The starting design is a 76-residue minibinder: SEILEILERMIRTVQEIILTIISILDDLEELRSRAGGGIAETASELIADFSELTRSFERILRRLEAAEEAQEAAEQ

Its target is a MarR family transcriptional regulator from Streptomyces: MTERRLWSYKEIADHIRVQPDTVRSYRKHGLLPPPDAVEDGRPLWYVESITEWVARRPGRHRRHRDGHRRTPGGENG

Modelled complex:
């Protein structure tokens, strides 16, 4: 059994401190990454998919995000 | 339609503003955790301020989405 956690709209909303309808809005308009799984018709995402998406979307760091050494395979620029 | 294009751009912009505020909140929480005294207190106050700002932009997003829905119905 793996320890990879999957999040629904509610867990994502709780994580980024918005309402679930805001997360639904993001998906409707193509801002959220595609789901990693679907369970009983519910879209789900791995936690890392969401945390990476949040880190990539905000413009505040604009490619100066300073995880000091980027993981070699994480992003290819 | 041109009106729907404007609304969709505004919706996208507000969605991105909210994401940016979330990034600020993450930095403020780190600041509060690492700093002492007055800086930590200031960070706590700013967290409250930016959290309220998030709620305000969520209300704006809902109003824009309602306007978009109404315009779509009017164009049908």
């Amino acid at each position: 059994m793996t320890e990879r956690r999957l999040w629904s709209y509610k867990e994502i909303a709780d994580h980024i401190r918005v309402q679930p309808d805001t997360v639904r809005s993001y998906r409707k308009h193509g801002l959220l990454p595609p789901p990693d799984a679907v369970e009983d018709g519910r879209p789900l995402w791995y936690v890392e998919s969401i945390t990476e998406w949040v880190a990539r979307r905000p413009g505040r760091h604009r490619r100066h995000r300073d995880g000091h050494r980027r993981t070699p395979g994480g992003e290819n620029g | 339609s041109e009106i729907l294009e404007i609304l969709e751009r505004m919706i996208r912009t507000v969605q991105e503003i909210i994401l940016t505020i979330i990034s600020i909140l993450d930095d403020l929480e780190e600041l509060r955790s690492r700093a002492g005294g007055g800086i930590a207190e200031t960070a706590s106050e700013l967290i409250a301020d930016f959290s309220e700002l998030t709620r305000s932009f969520e209300r704006i997003l809902r109003r824009l989405e309602a306007a978009e829905e109404a315009q779509e119905a009017a164009e049908q």

All structures and binding effects here are computed, not measured.

Binder helix 1 lays Q15 against target S25, Y26, H29 and L31, with L19 and I22 on neighbouring, largely nonpolar surface. Helix 2 adds hydrogen bonds to target Q19, T22 and S25. Each mutant is built on and compared with the reference, the best design so far. Residues belong to the binder unless assigned to the target.

## Mutant 1: Q15L/L19M

Q15 hydrogen-bonds to target S25 and H29, and L19 rests on target Y26, W53 and R57. In this variant, predicted recognition of the target is far poorer. No reliable binding pose emerges, and this mutant alone cannot show which swap is responsible.

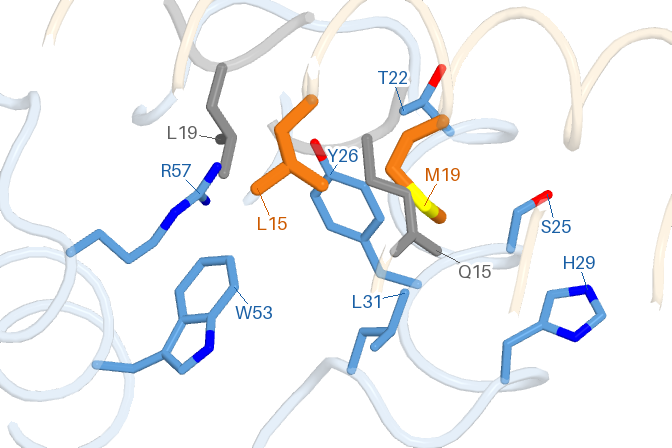
Q15L/L19M near target Y26, H29, W53 and R57, with old side chains gray, new ones orange and target residues blue. In every panel, a dashed line is a polar contact in that particular model; the text follows the consensus of the predictions, so the two can differ.

## Mutant 2: L19M

The leucine against target Y26, W53 and R57 now changes alone. Per the model, binding moves neither up nor down. Methionine meets the same residues, so a flexible hydrophobic chain apparently substitutes for a branched one. The starting design remains the reference.

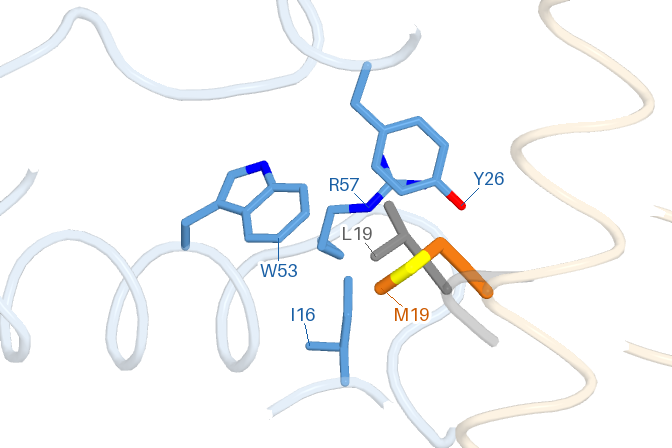
L19M beside target I16, Y26, W53 and R57.

## Mutant 3: Q15L

This swap removes the amide that bonds to target S25 and H29. It seems to hurt predicted binding badly. The model again cannot place the binder with confidence, suggesting that this version of the design relies on those polar contacts. Q15L is enough to account for mutant 1.

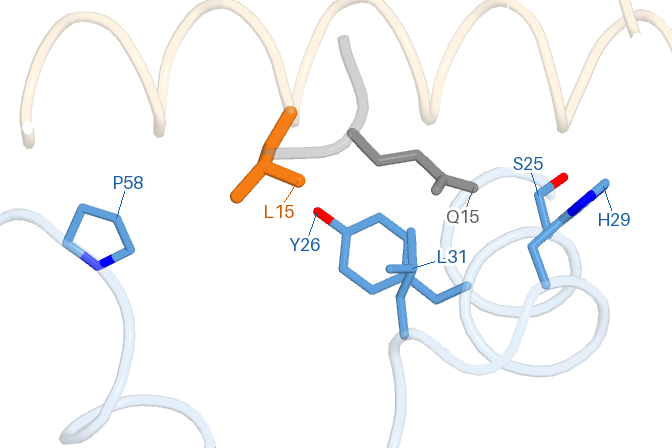
Q15L beside target S25, Y26, H29 and L31.

## Mutant 4: L19M/I22T

Here L19M is paired with a swap at I22, which lies against target I16 and V18. Computed binding is enhanced, and both swaps enter the reference.

Binder T22 keeps contact with target I16 and hydrogen-bonds to target R57, while M19 reaches target L31 and P58. Since L19M alone is neutral, threonine probably drives the gain, perhaps together with methionine. Its methyl and hydroxyl suit a spot between a hydrophobic residue and an arginine.

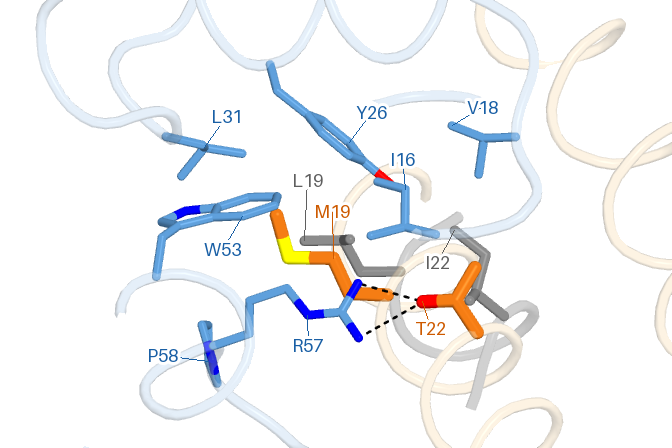
L19M/I22T among target I16, V18, Y26, L31, R57 and P58.

## Mutant 5: M10P

M10, in helix 1, has no lasting contact with the target. Modelled binding improves after the swap, and P10 is carried forward.

Proline makes no steady contact either. Elsewhere, R12 regains a hydrogen bond to the target H29 backbone that was lost in mutant 4, and E68 engages target K28 and H29. Proline usually disrupts helices and might adjust how this one sits, but the cause is uncertain.

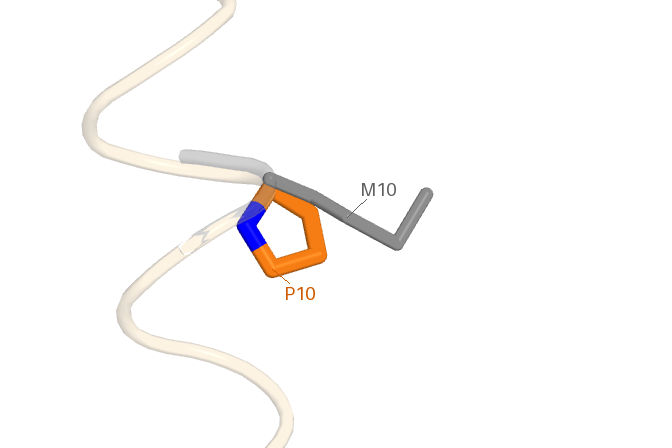
M10P, with no target residue close enough to draw.

## Mutant 6: Q15S

Q15 still bonds to target S25 and H29 and leans on target Y26 and L31. The predicted effect of serine is to leave binding about as it is, and the swap is not kept. S15 touches only target Y26, so the glutamine's hydrogen bonds appear dispensable in this reference.

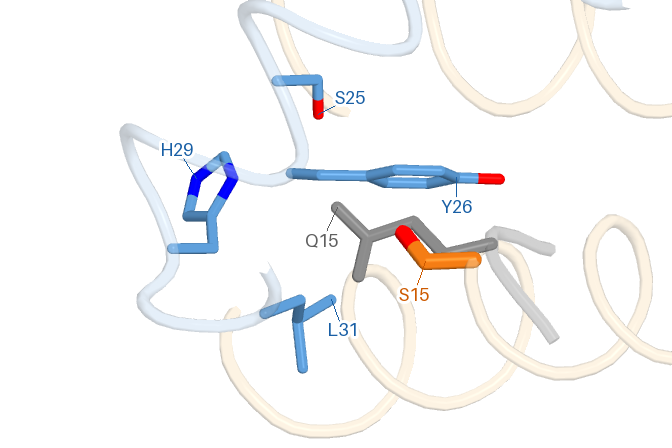
Q15S facing target S25, Y26, H29 and L31.

## Mutant 7: R12E/D26E

R12 bonds to the target H29 backbone and touches target L31, while D26 forms a salt bridge with target R17. In this variant, computed recognition is much poorer.

E12 has no steady contact, and the longer E26 pairs with target R60 instead. Either the lost backbone bond, which glutamate cannot donate, or the redirected salt bridge could be responsible.

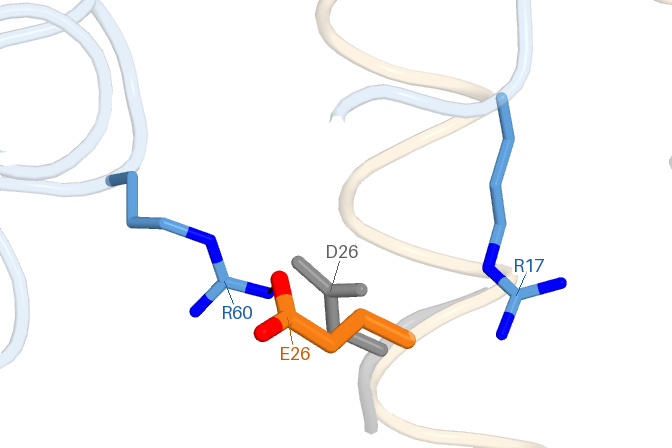
D26E with target R17 and R60.

## Mutant 8: E16Y/E68K

E16 has no steady partner in the reference, whereas E68 pairs with target K28 and bonds to target H29. Per the model, binding moves sharply downward.

Y16 only grazes target R60, and K68 scarcely reaches target H29. Turning a lysine's acidic partner into another lysine is a plausible cause, though that swap is not isolated.

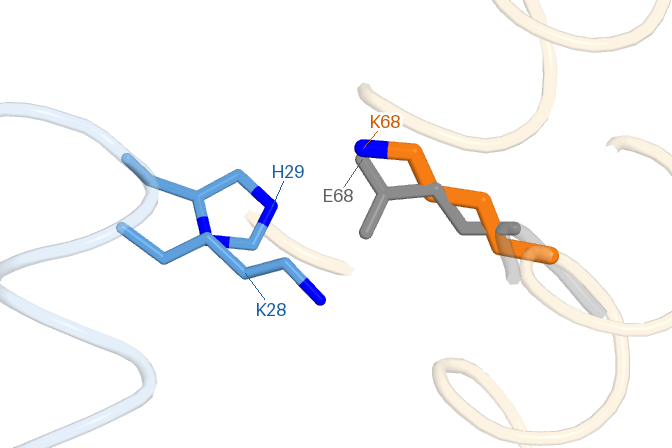
E68K near target K28 and H29.

## Mutant 9: E16D/L61N

E16 lacks a steady contact, and L61 in helix 2 just brushes target T22 and S25. The pair seems to hurt modelled binding.

N61 hydrogen-bonds to target S25, D16 grazes target P58, and M19 loses target L31. Both new residues favor helices less than the old ones, which may outweigh the added bond.

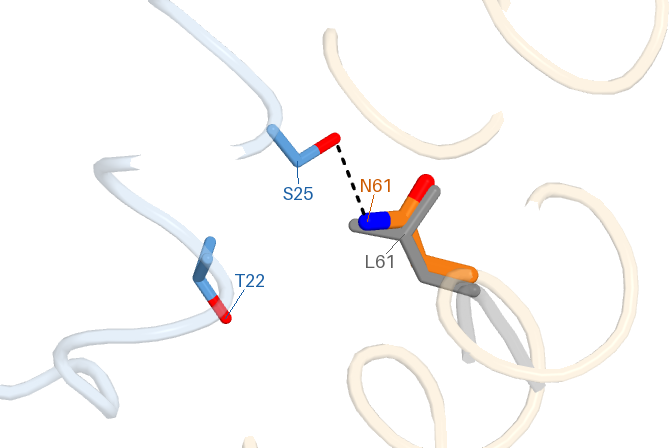
L61N beside target T22 and S25.

## Mutant 10: E58Y

This swap replaces a helix 2 glutamate that lies against target V18 and Q19, bonding to the latter's backbone and to target T22. Predicted binding is greatly diminished. No dependable pose remains, possibly because a bulky ring cannot reproduce the carboxylate's hydrogen bonds.

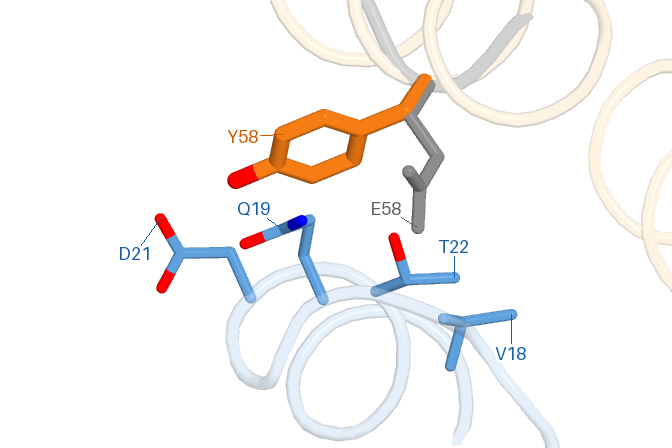
E58Y laid onto the earlier design's pose, near target V18, Q19, D21 and T22.

## Mutant 11: Q15L/M19L

Q15 bonds to target S25 and H29, and M19 covers target Y26, L31, W53, R57 and P58. After these swaps, computed binding improves, giving a new reference.

L15 nestles against target S25, Y26, H29 and L31, and both leucines hydrogen-bond through their backbones to target Y26. E8 picks up target H29. This sequence differs from mutant 3 only by M10P/I22T, so one or both change how L15 is received. They may steady the pose enough for hydrophobic packing to replace glutamine's polar contacts.

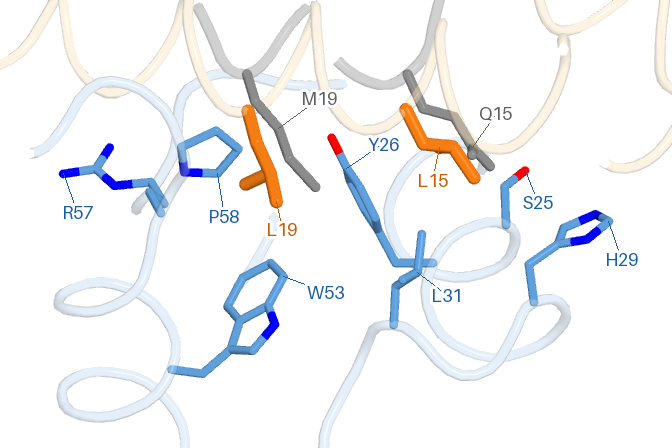
Q15L/M19L against target S25, Y26, H29, L31, W53, R57 and P58.

## Mutant 12: E65I/E68W

E65 hydrogen-bonds to target S25, and E68 pairs with target K28. What these swaps do, in the model, is weaken binding severely.

I65 sits on target S25 and W68 on target H29, but the pose shifts, and E8 and I11 lose target H29. Nonpolar bulk seems a poor replacement for polar contacts along this edge.

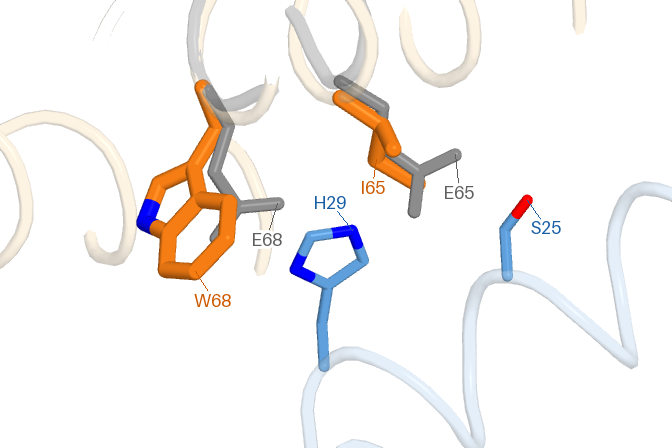
E65I/E68W near target S25 and H29, with the old binder laid onto the new pose.

## Mutant 13: I18Q

I18, in helix 1, rests on target T22. In the I18Q variant, predicted recognition is far poorer. Q18 contacts target V18 instead, and L15 and L19 lose their backbone bonds to target Y26. Isoleucine probably helps seat this stretch of helix in a way the longer, polar glutamine cannot.

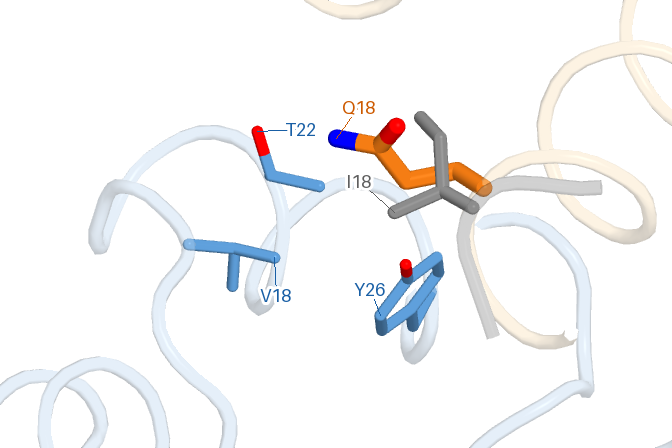
I18Q among target V18, T22 and Y26.

## Mutant 14: L25I

L25 lies against target R17. Per the model, binding stays about level, and the reference is unchanged. I25 makes the same contact, suggesting that the branching of the side chain matters little here.

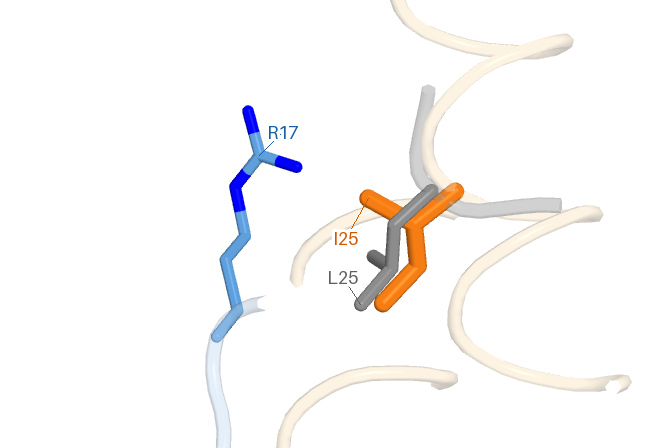
L25I next to target R17.

## Mutant 15: E29W/R55V

E29 now only skims target R17, and R55 in helix 2 has no steady target contact. These swaps seem to hurt computed binding heavily. The binder finds no trustworthy pose, which such sparse original contacts do not explain.

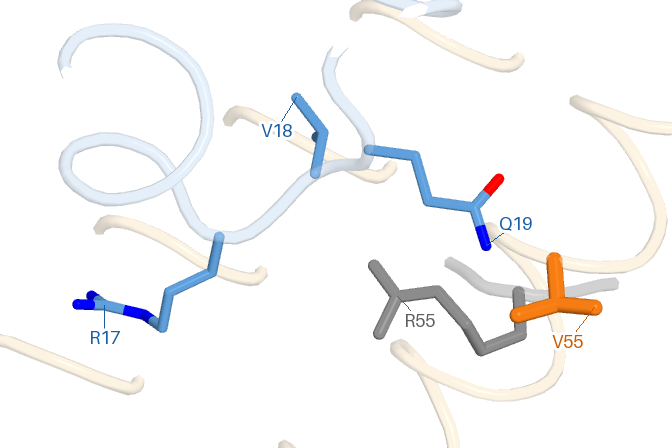
R55V laid onto the earlier design's pose, near target R17, V18 and Q19.

## Mutant 16: E16F/T22D

E16 grazes target L31 and P58, while binder T22 touches target I16 and bonds to target R57. Predicted binding is essentially unaffected, and neither swap is kept.

F16 rests on target P58, and D22 forms salt bridges with target R17 and R60. However, I18 loses target T22, and L19 loses target Y26 and P58. The gains and losses may cancel.

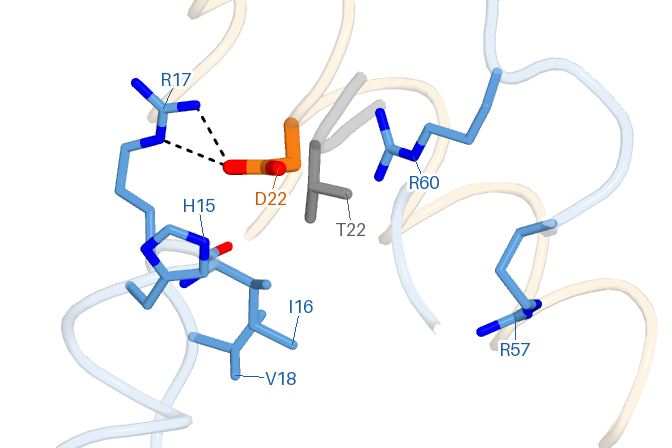
T22D among target I16, R17, R57 and R60.

## The resulting design

The best design overall is mutant 11: SEILEILERPIRTVLEIILTITSILDDLEELRSRAGGGIAETASELIADFSELTRSFERILRRLEAAEEAQEAAEQ

It carries M10P/Q15L/I22T, with position 19 back to leucine. Its predicted binding is far better than the starting design's, and the modelled interface is confident.

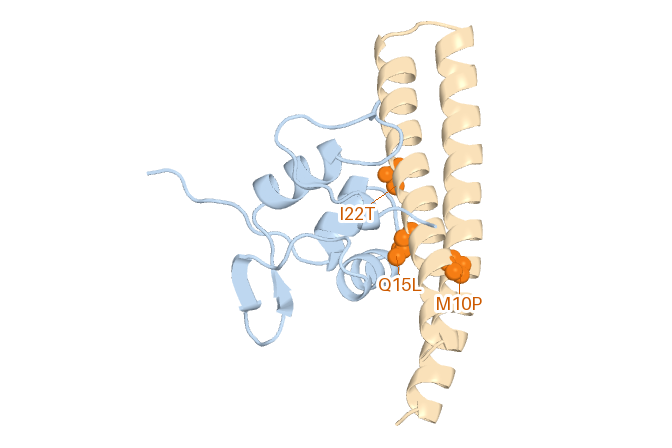
The final complex, with the target pale blue, the binder pale orange and side chains that differ from the start as orange spheres.

The predictions favor a hydrophobic centre on helix 1: L15 and L19 around target Y26, and I18 on target T22. Methionine is tolerated at 19, but leucine at 15 is favored only with P10 and T22 present. Position 22 suits a small polar side chain that can reach the target's arginines.

Around that centre, the favored designs keep R12 at the target H29 backbone and acidic residues facing polar or basic partners: D26 at target R17, E58 at target Q19 and T22, E65 at target S25, and E68 at target K28. Of these, only E58 is tested alone.

The predictions argue against glutamine at 18, tyrosine at 58, and combinations that reverse these surrounding charges or replace them with nonpolar bulk. New contacts seem to offer little when they come at the cost of the central packing.